Side-chain swaps in an antibody against an Imm27 immunity protein

The target is an Imm27 family immunity protein from Rufibacter sediminis, possibly a single domain of it.

Target sequence: MRSLYKISLSGRMKLKKEEKELIGHWRVDGMLMKLDDVSQRIKELTESHLLKIATDESGWKVLYKDQEDGRFWELVYSESQMHGGGAPTLVHLSEAEAKESYMVVS

The site combines strand residues W26 to V28 and L32 to L35 with loop residues H25, M31, G59, W60, Y77 and S80 to G85. The binder is an antibody Fv.

Starting design: VH: QVQLQESGPGLVKPSETLSLTCSVSGGSISGYNWTWIRQPPGKGLEWVGYIFGDGRTKYNPSLKSRITISVAPSKNHFSLELTSMTAADTAVYYCARLRVADEEPTSYWGQGTLVTVSS VL: DIVMTQSPVSLPVTPGEPASISCNSSQSLRYSEDIIFLDWYLQKPGQSPKLMIYLASFRAFGVPDRFSGSGSGTDFTLKISRVEAEDVGVYYCMQSLKSPYTFGPGTRVDIK

A model of the two together, with the target as the first chain:
Amino acid sequence: MRSLYKISLSGRMKLKKEEKELIGHWRVDGMLMKLDDVSQRIKELTESHLLKIATDESGWKVLYKDQEDGRFWELVYSESQMHGGGAPTLVHLSEAEAKESYMVVS
Amino acid sequence: QVQLQESGPGLVKPSETLSLTCSVSGGSISGYNWTWIRQPPGKGLEWVGYIFGDGRTKYNPSLKSRITISVAPSKNHFSLELTSMTAADTAVYYCARLRVADEEPTSYWGQGTLVTVSS
Amino acid sequence: DIVMTQSPVSLPVTPGEPASISCNSSQSLRYSEDIIFLDWYLQKPGQSPKLMIYLASFRAFGVPDRFSGSGSGTDFTLKISRVEAEDVGVYYCMQSLKSPYTFGPGTRVDIK
Repeated sequence: MRSLYKISLSGRMKLKKEEKELIGHWRVDGMLMKLDDVSQRIKELTESHLLKIATDESGWKVLYKDQEDGRFWELVYSESQMHGGGAPTLVHLSEAEAKESYMVVS
Repeated sequence: QVQLQESGPGLVKPSETLSLTCSVSGGSISGYNWTWIRQPPGKGLEWVGYIFGDGRTKYNPSLKSRITISVAPSKNHFSLELTSMTAADTAVYYCARLRVADEEPTSYWGQGTLVTVSS
Repeated sequence: DIVMTQSPVSLPVTPGEPASISCNSSQSLRYSEDIIFLDWYLQKPGQSPKLMIYLASFRAFGVPDRFSGSGSGTDFTLKISRVEAEDVGVYYCMQSLKSPYTFGPGTRVDIK
């Protein structure tokens, strides 16, 4: 019975239309400090699903595009001065916001 | 096992630029946070800054942007450049991989290299 | 910057006796209910620092159970239940809540 497992993995690897923001946090698991499940989903999305388009001047913000629906997403570290650069956040950007912030040419 | 080793000149003239390299073996540089720490003779430890494998950096503001930390993933190295050296910059310089989330509870440090600023 | 202080500056000890080192931070190091970004390092003579305690109270890999850490948001203690000759060196606390990361000035532990 792998169908429920496959559906669950497929759902994690796609961004739903109603999703606007994924916010990661740190958590403790036993004796280890770990990024939470949302943070791990952000990592998987940015590594395997989203297309990297541009990086800002600081390197701390990265623009991605979801090629399935054309939406833009920005990976940010809102509190980058915190431990390890902080946990990631993935935020939807409109096409206009993406062009303004990253000077993309389409 | 991850191992780190500093390399570079032990003597730097005043006003010149220090350039140090840390060689990383036993593990990939990608996906980790890499740190420079220094210790003036007979004194405590001072965090200089860090770099991620993807190039993101944070620097100690007390060094007034004299710092550049960079990474060469293809060579599994990261490096430190510190400009406008003075006698106050004389120290043992360590490279390290400090503990970060999702890591085992340990840290890895190089042996340290003494850098002396002298005429 | 978060300022770290330590006491005592120097701690002469007799082997087999307990030892206690204090560390204080100018700001709370608590990130969450479960996470306090305070680590302890030991620098033995002529060596690089080695992680001893992390997140205020957890022993790093390979650290003997005679070492323990405790603390709240700004006040931290490292204890050695029975000091051994191999425990000699300088102990540093370090905060990693915010960049720039900062160390305490160190506590030198020596055998009498």

Each chain is numbered sequentially. Residues marked heavy or light belong to the binder, and unmarked ones to the target. None of these binders has been made or assayed, so every structure and binding effect is a prediction. Each candidate is built from and compared with the current lead, initially the starting design.

The first candidate is heavy R56K with light Y54N. Heavy R56, in CDR-H2, lies against G59, W60 and Y77, while framework residue light Y54 hydrogen-bonds to the M31 backbone. The predicted effect is strongly negative, with no reliable binding pose. Lysine keeps the charge but lacks the flat guanidinium group that suits aromatic neighbors, and asparagine may be too short to reach M31.

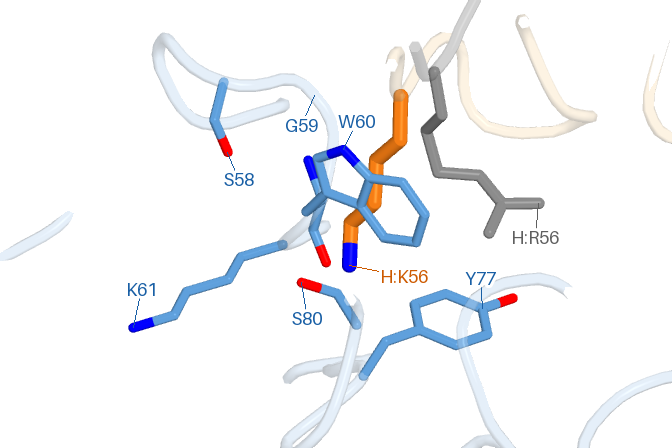
Heavy R56K overlaid on the lead's pose near G59, W60 and Y77, with the old side chain gray, the new one orange and target residues blue. Only one of the repeated predictions is pictured each time, with dashes for its possible hydrogen bonds; only those that persist from model to model count as bonds in the text.

Heavy R56Y with light Y54D alters the same contacts with the W60 region and M31. Here too the predicted effect is strongly negative, and the pose is uncertain. A rigid ring may not follow arginine's path, and aspartate shortens the other side chain while adding charge.

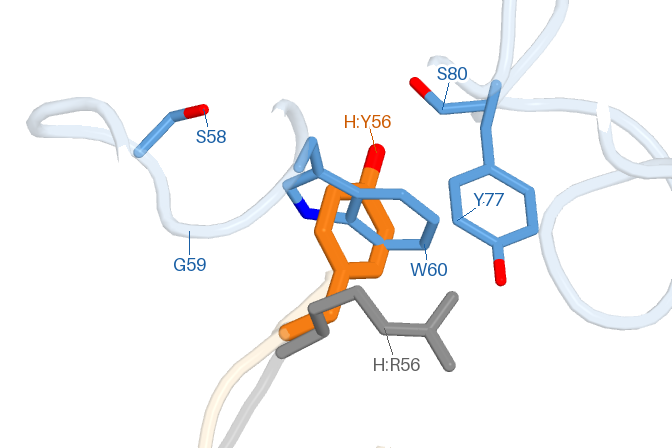
Heavy R56Y overlaid on the lead's pose near G59, W60 and Y77.

Light F37S/F58D replaces a CDR-L1 ring touching M33 and H83 and a CDR-L2 ring touching M31. A large negative effect is predicted, and the complex cannot be modelled with confidence. Methionine packs well against aromatic faces, which small polar residues probably cannot replace.

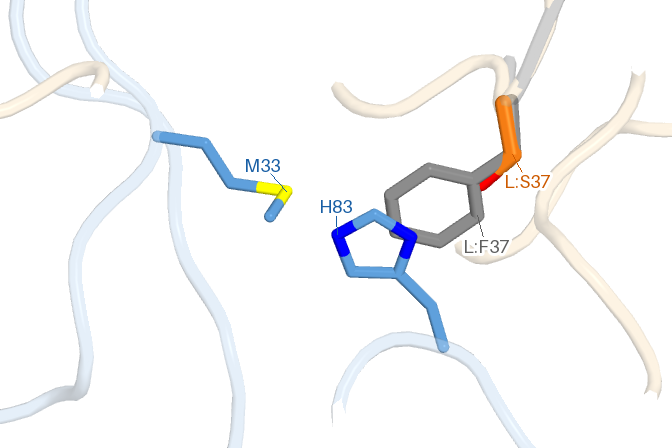
Light F37S overlaid on the lead's pose beside M33 and H83.

Heavy R56V/D102F changes the arginine at W60 and a CDR-H3 aspartate that touches K34 and hydrogen-bonds to the M33 and L35 backbones. The pair has a strongly negative predicted effect and no dependable pose. Valine has little reach, and phenylalanine forfeits a negative charge that plausibly suits K34.

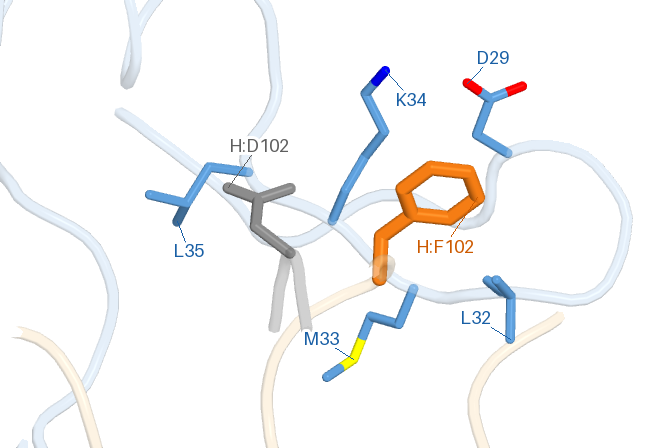
Heavy D102F with M33, K34 and L35.

Next comes heavy F52L with light D34G. Heavy F52, in CDR-H2, rests on W60 and G84, and light D34, in CDR-L1, meets V28. The predicted effect is positive, and this candidate becomes the current lead. Both new residues only graze those partners. Heavy A101 also loses K34, light Y54 its bond to M31, and light L55 its contact with M33. These losses do not explain the gain, though smaller side chains might relieve crowding.

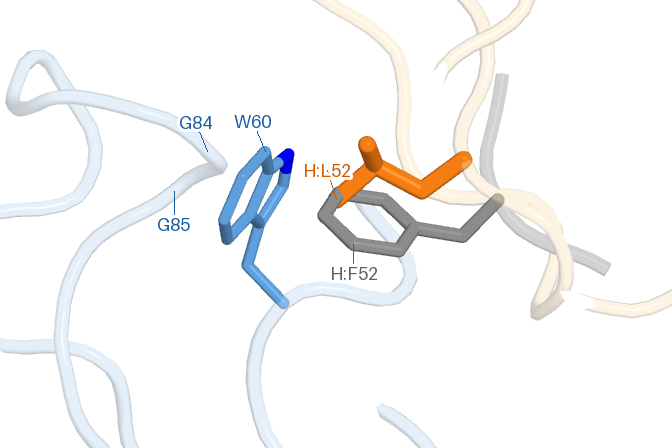
Heavy F52L with W60, G84 and G85.

In light I35S/S99R, the original CDR-L1 isoleucine covers V28 and M33, and the CDR-L3 serine hydrogen-bonds to the Q81 backbone. The prediction is a large negative effect, without a trustworthy pose. Serine likely leaves the nonpolar strand patch uncovered, while arginine may crowd the loop.

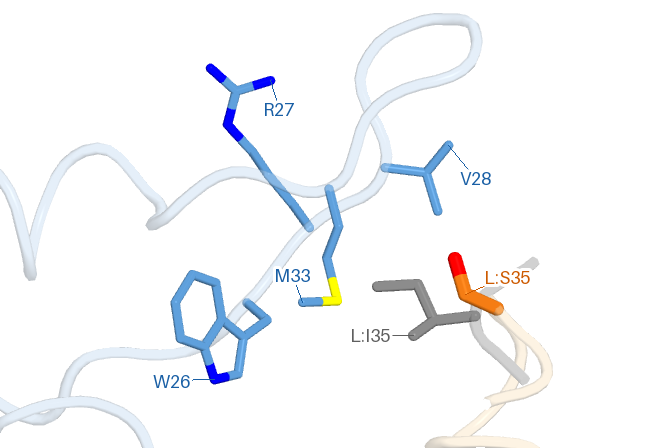
Light I35S overlaid on the lead's pose near W26, R27, V28 and M33.

Light L97S/Y101R changes CDR-L3, where the leucine contacts M82 and pairs backbones with H83, and the tyrosine bonds to the G84 backbone. Its predicted effect is negative. Light S97 keeps the backbone bond but loses M82, and light R101 only skims H83 and G84. Light K98 also leaves M82, and light S96 loses its side-chain bond to H83. New bonds to W26 and M31 apparently cannot offset the looser grip on this loop.

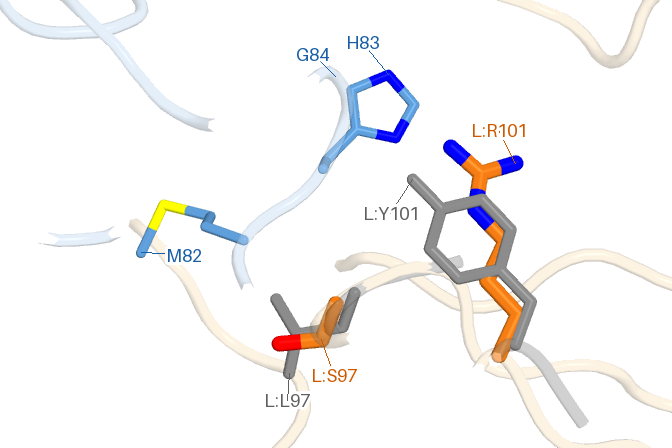
Light L97S/Y101R with M82, H83 and G84.

Heavy R56Y with light S99G replaces the arginine against G59, W60 and Y77 and the serine bonded to Q81. The predicted effect is negative and large, and no pose is convincing. Losing the arginine is a recurring suspect, although glycine could also make CDR-L3 too flexible.

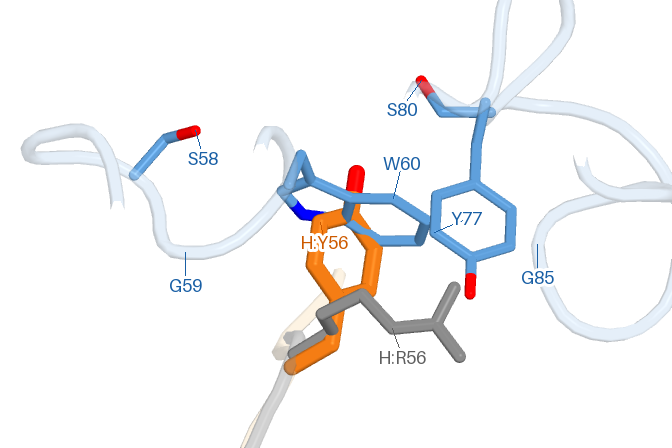
Heavy R56Y overlaid on the lead's pose near G59, W60, Y77 and S80.

Another candidate pairs heavy L52I with light S96F. The leucine grazes W60 and G84, and the CDR-L3 serine bonds to H83 through both backbone and side chain. This has a negative predicted effect. Heavy I52 now contacts W60 and light F96 lies against H83, but those hydrogen bonds vanish, and light L97 and light K98 leave M82. Despite added contacts elsewhere, bulk seems a poor substitute for polar pairing with H83.

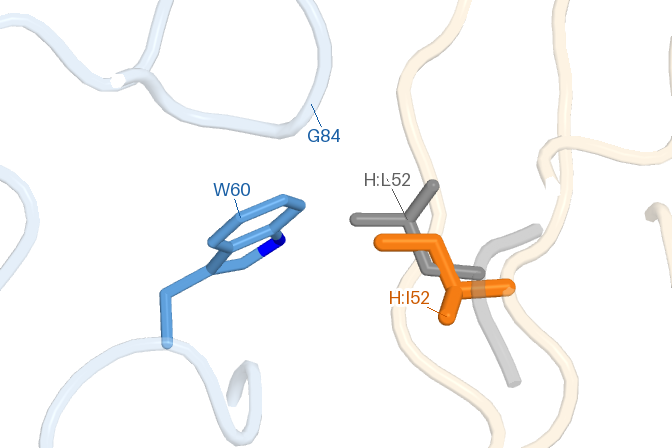
Heavy L52I with W60 and G84.

Heavy K58L with light S99A changes a CDR-H2 lysine that touches W60 and bonds to S80, along with the serine at Q81. The predicted effect is neutral, so the lead stays. Heavy L58 keeps W60 but loses S80, while light A99 touches Q81 and retains the backbone pairing. Neither side-chain hydrogen bond appears essential.

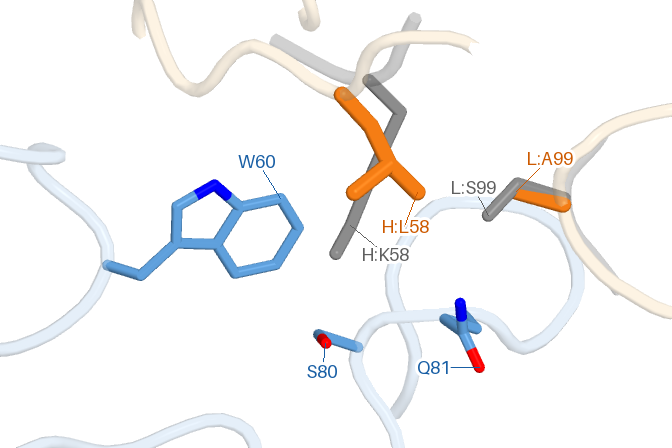
Heavy K58L and light S99A with W60, S80 and Q81.

Heavy V100I with light G34D enlarges a CDR-H3 valine at the fringe of H83 and G84, and restores aspartate where glycine hardly reaches V28. Essentially no change is predicted, and neither swap is kept. Heavy I100 contacts H83 and light D34 regains V28, so extra contact need not help. The result hints that heavy F52L drove the earlier gain, but the accompanying swap prevents a clean test.

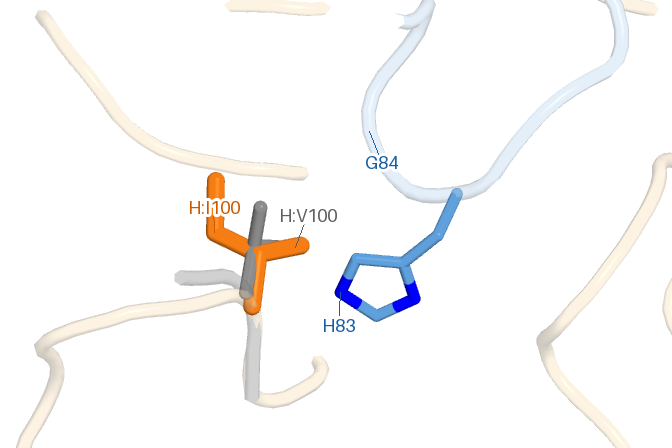
Heavy V100I with H83 and G84.

In heavy T57G with light F37Y, the CDR-H2 threonine bonds to W60 through its backbone, and the phenylalanine sits against M33 and H83. The effect is predicted to be strongly negative, leaving the pose unresolved. Glycine may loosen the backbone that holds W60, or the added hydroxyl may not fit a snug site.

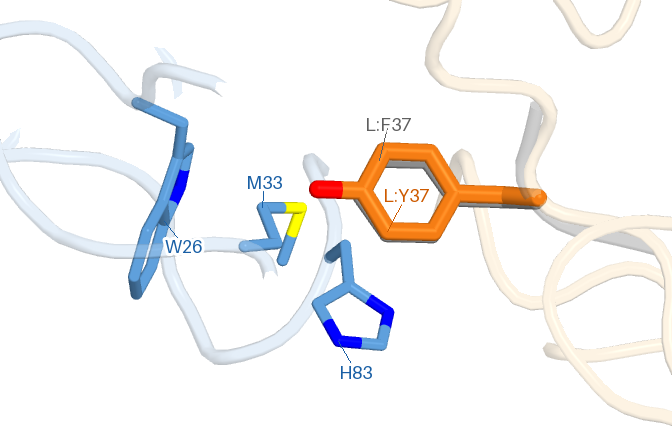
Light F37Y overlaid on the lead's pose near W26, M33 and H83.

Light S96D/L97Y replaces the serine bonded to H83 and the leucine that touches M82 and pairs backbones with H83. Together they have a positive predicted effect and join the current lead. The new residues keep all these interactions, while heavy L52 settles against G84 and light Y31 gains a bond to the W26 backbone. Aspartate may be a better acceptor for histidine, and tyrosine a broader surface for methionine, but their contributions cannot be separated.

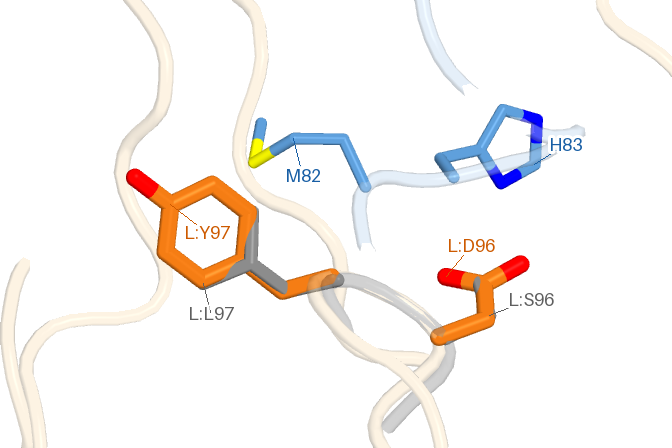
Light S96D/L97Y with M82 and H83.

Light Y31F/Y97D alters two tyrosines that contact M82. The former, in CDR-L1, also lies on W26 and bonds to its backbone. A strongly negative effect is predicted, with no credible pose. Phenylalanine lacks the hydroxyl that likely makes this bond, and aspartate puts charge beside a nonpolar methionine.

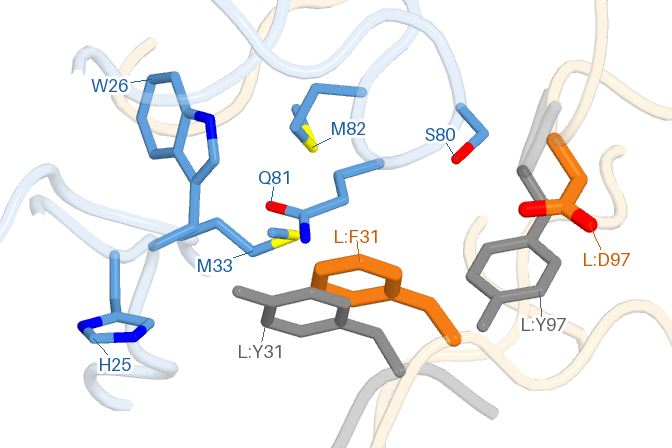
Light Y31F/Y97D with W26, M33, Q81 and M82.

Heavy K58H/A101H changes the lysine at W60 and S80 and a CDR-H3 alanine tucked against W26 and M33. The predicted effect comes out negative. Heavy H58 touches W60, S80 and Q81 without the S80 bond, heavy H101 trades M33 for L35, and heavy T57 loses its bond to W60. The rings may displace their loops.

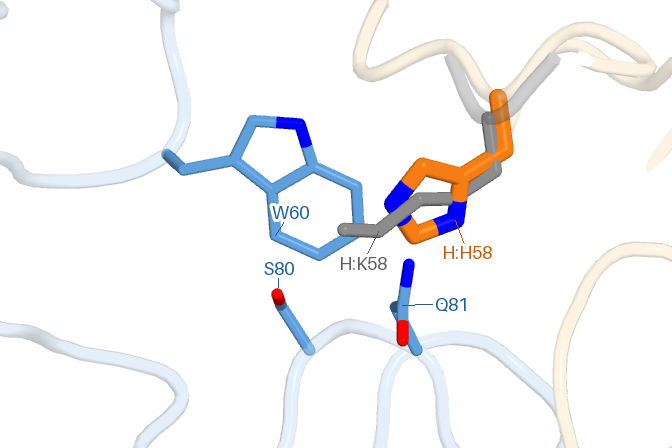
Heavy K58H with W60, S80 and Q81.

Heavy R56P/K58Q replaces both basic residues on W60, which also reach Y77 and S80 respectively. For this pair the predicted effect is strongly negative. Heavy P56 keeps G59 and W60 but misses Y77, and heavy Q58 bonds to the S80 backbone. Heavy Y50 and heavy L52 trade their G85 and G84 interactions for W60, suggesting that proline reshapes CDR-H2.

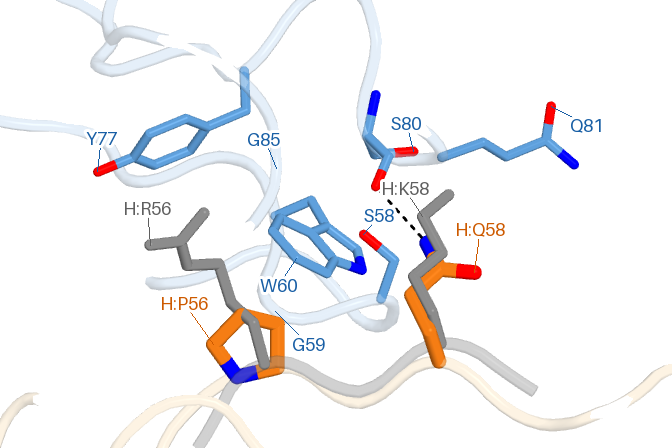
Heavy R56P/K58Q with G59, W60, Y77 and S80.

Light Y97D/S99T changes the tyrosine at M82 and H83 and the serine whose backbone pairs with Q81. The prediction is a negative effect. Light T99 keeps that pairing, but light D97 only brushes the loop, light D96 loses its backbone bond to H83, and light K98 leaves M82. Losing the ring probably unseats this stretch of CDR-L3.

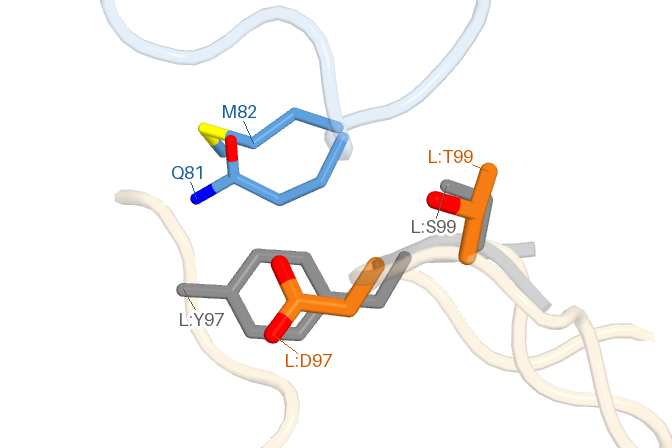
Light Y97D/S99T with Q81 and M82.

The best design overall carries heavy F52L and light D34G/S96D/L97Y. Its predicted advantage over the start is large, and its modelled interface is moderately confident.

Final design: VH: QVQLQESGPGLVKPSETLSLTCSVSGGSISGYNWTWIRQPPGKGLEWVGYILGDGRTKYNPSLKSRITISVAPSKNHFSLELTSMTAADTAVYYCARLRVADEEPTSYWGQGTLVTVSS VL: DIVMTQSPVSLPVTPGEPASISCNSSQSLRYSEGIIFLDWYLQKPGQSPKLMIYLASFRAFGVPDRFSGSGSGTDFTLKISRVEAEDVGVYYCMQDYKSPYTFGPGTRVDIK

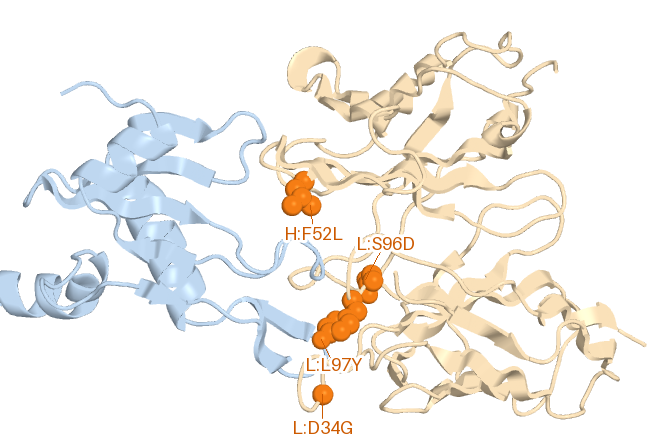
The final complex, with the target pale blue, the binder pale orange and the side chains that differ from the start as orange spheres.

Because swaps always came in pairs, preferences at single positions remain inferences. The predictions favor a CDR-L3 that keeps its backbone bonds to Q81 and H83, with a small hydrogen-bond acceptor such as aspartate at light 96 and a large side chain, tyrosine or leucine, covering M82 from light 97. Serine or alanine suits light 99, and tyrosines at light 31 and 101 bond to the W26 and G84 backbones.

Around W60, the predictions favor arginine at heavy 56, threonine at heavy 57 and leucine at heavy 52, with lysine or leucine at heavy 58. The strands and M31 appear to want nonpolar cover from light I35, light F37, light F58 and the small heavy A101, with heavy D102 beside K34. The changes to avoid are replacing heavy R56, putting small polar residues against the methionines, and adding bulk that costs hydrogen bonds to H83 or W60.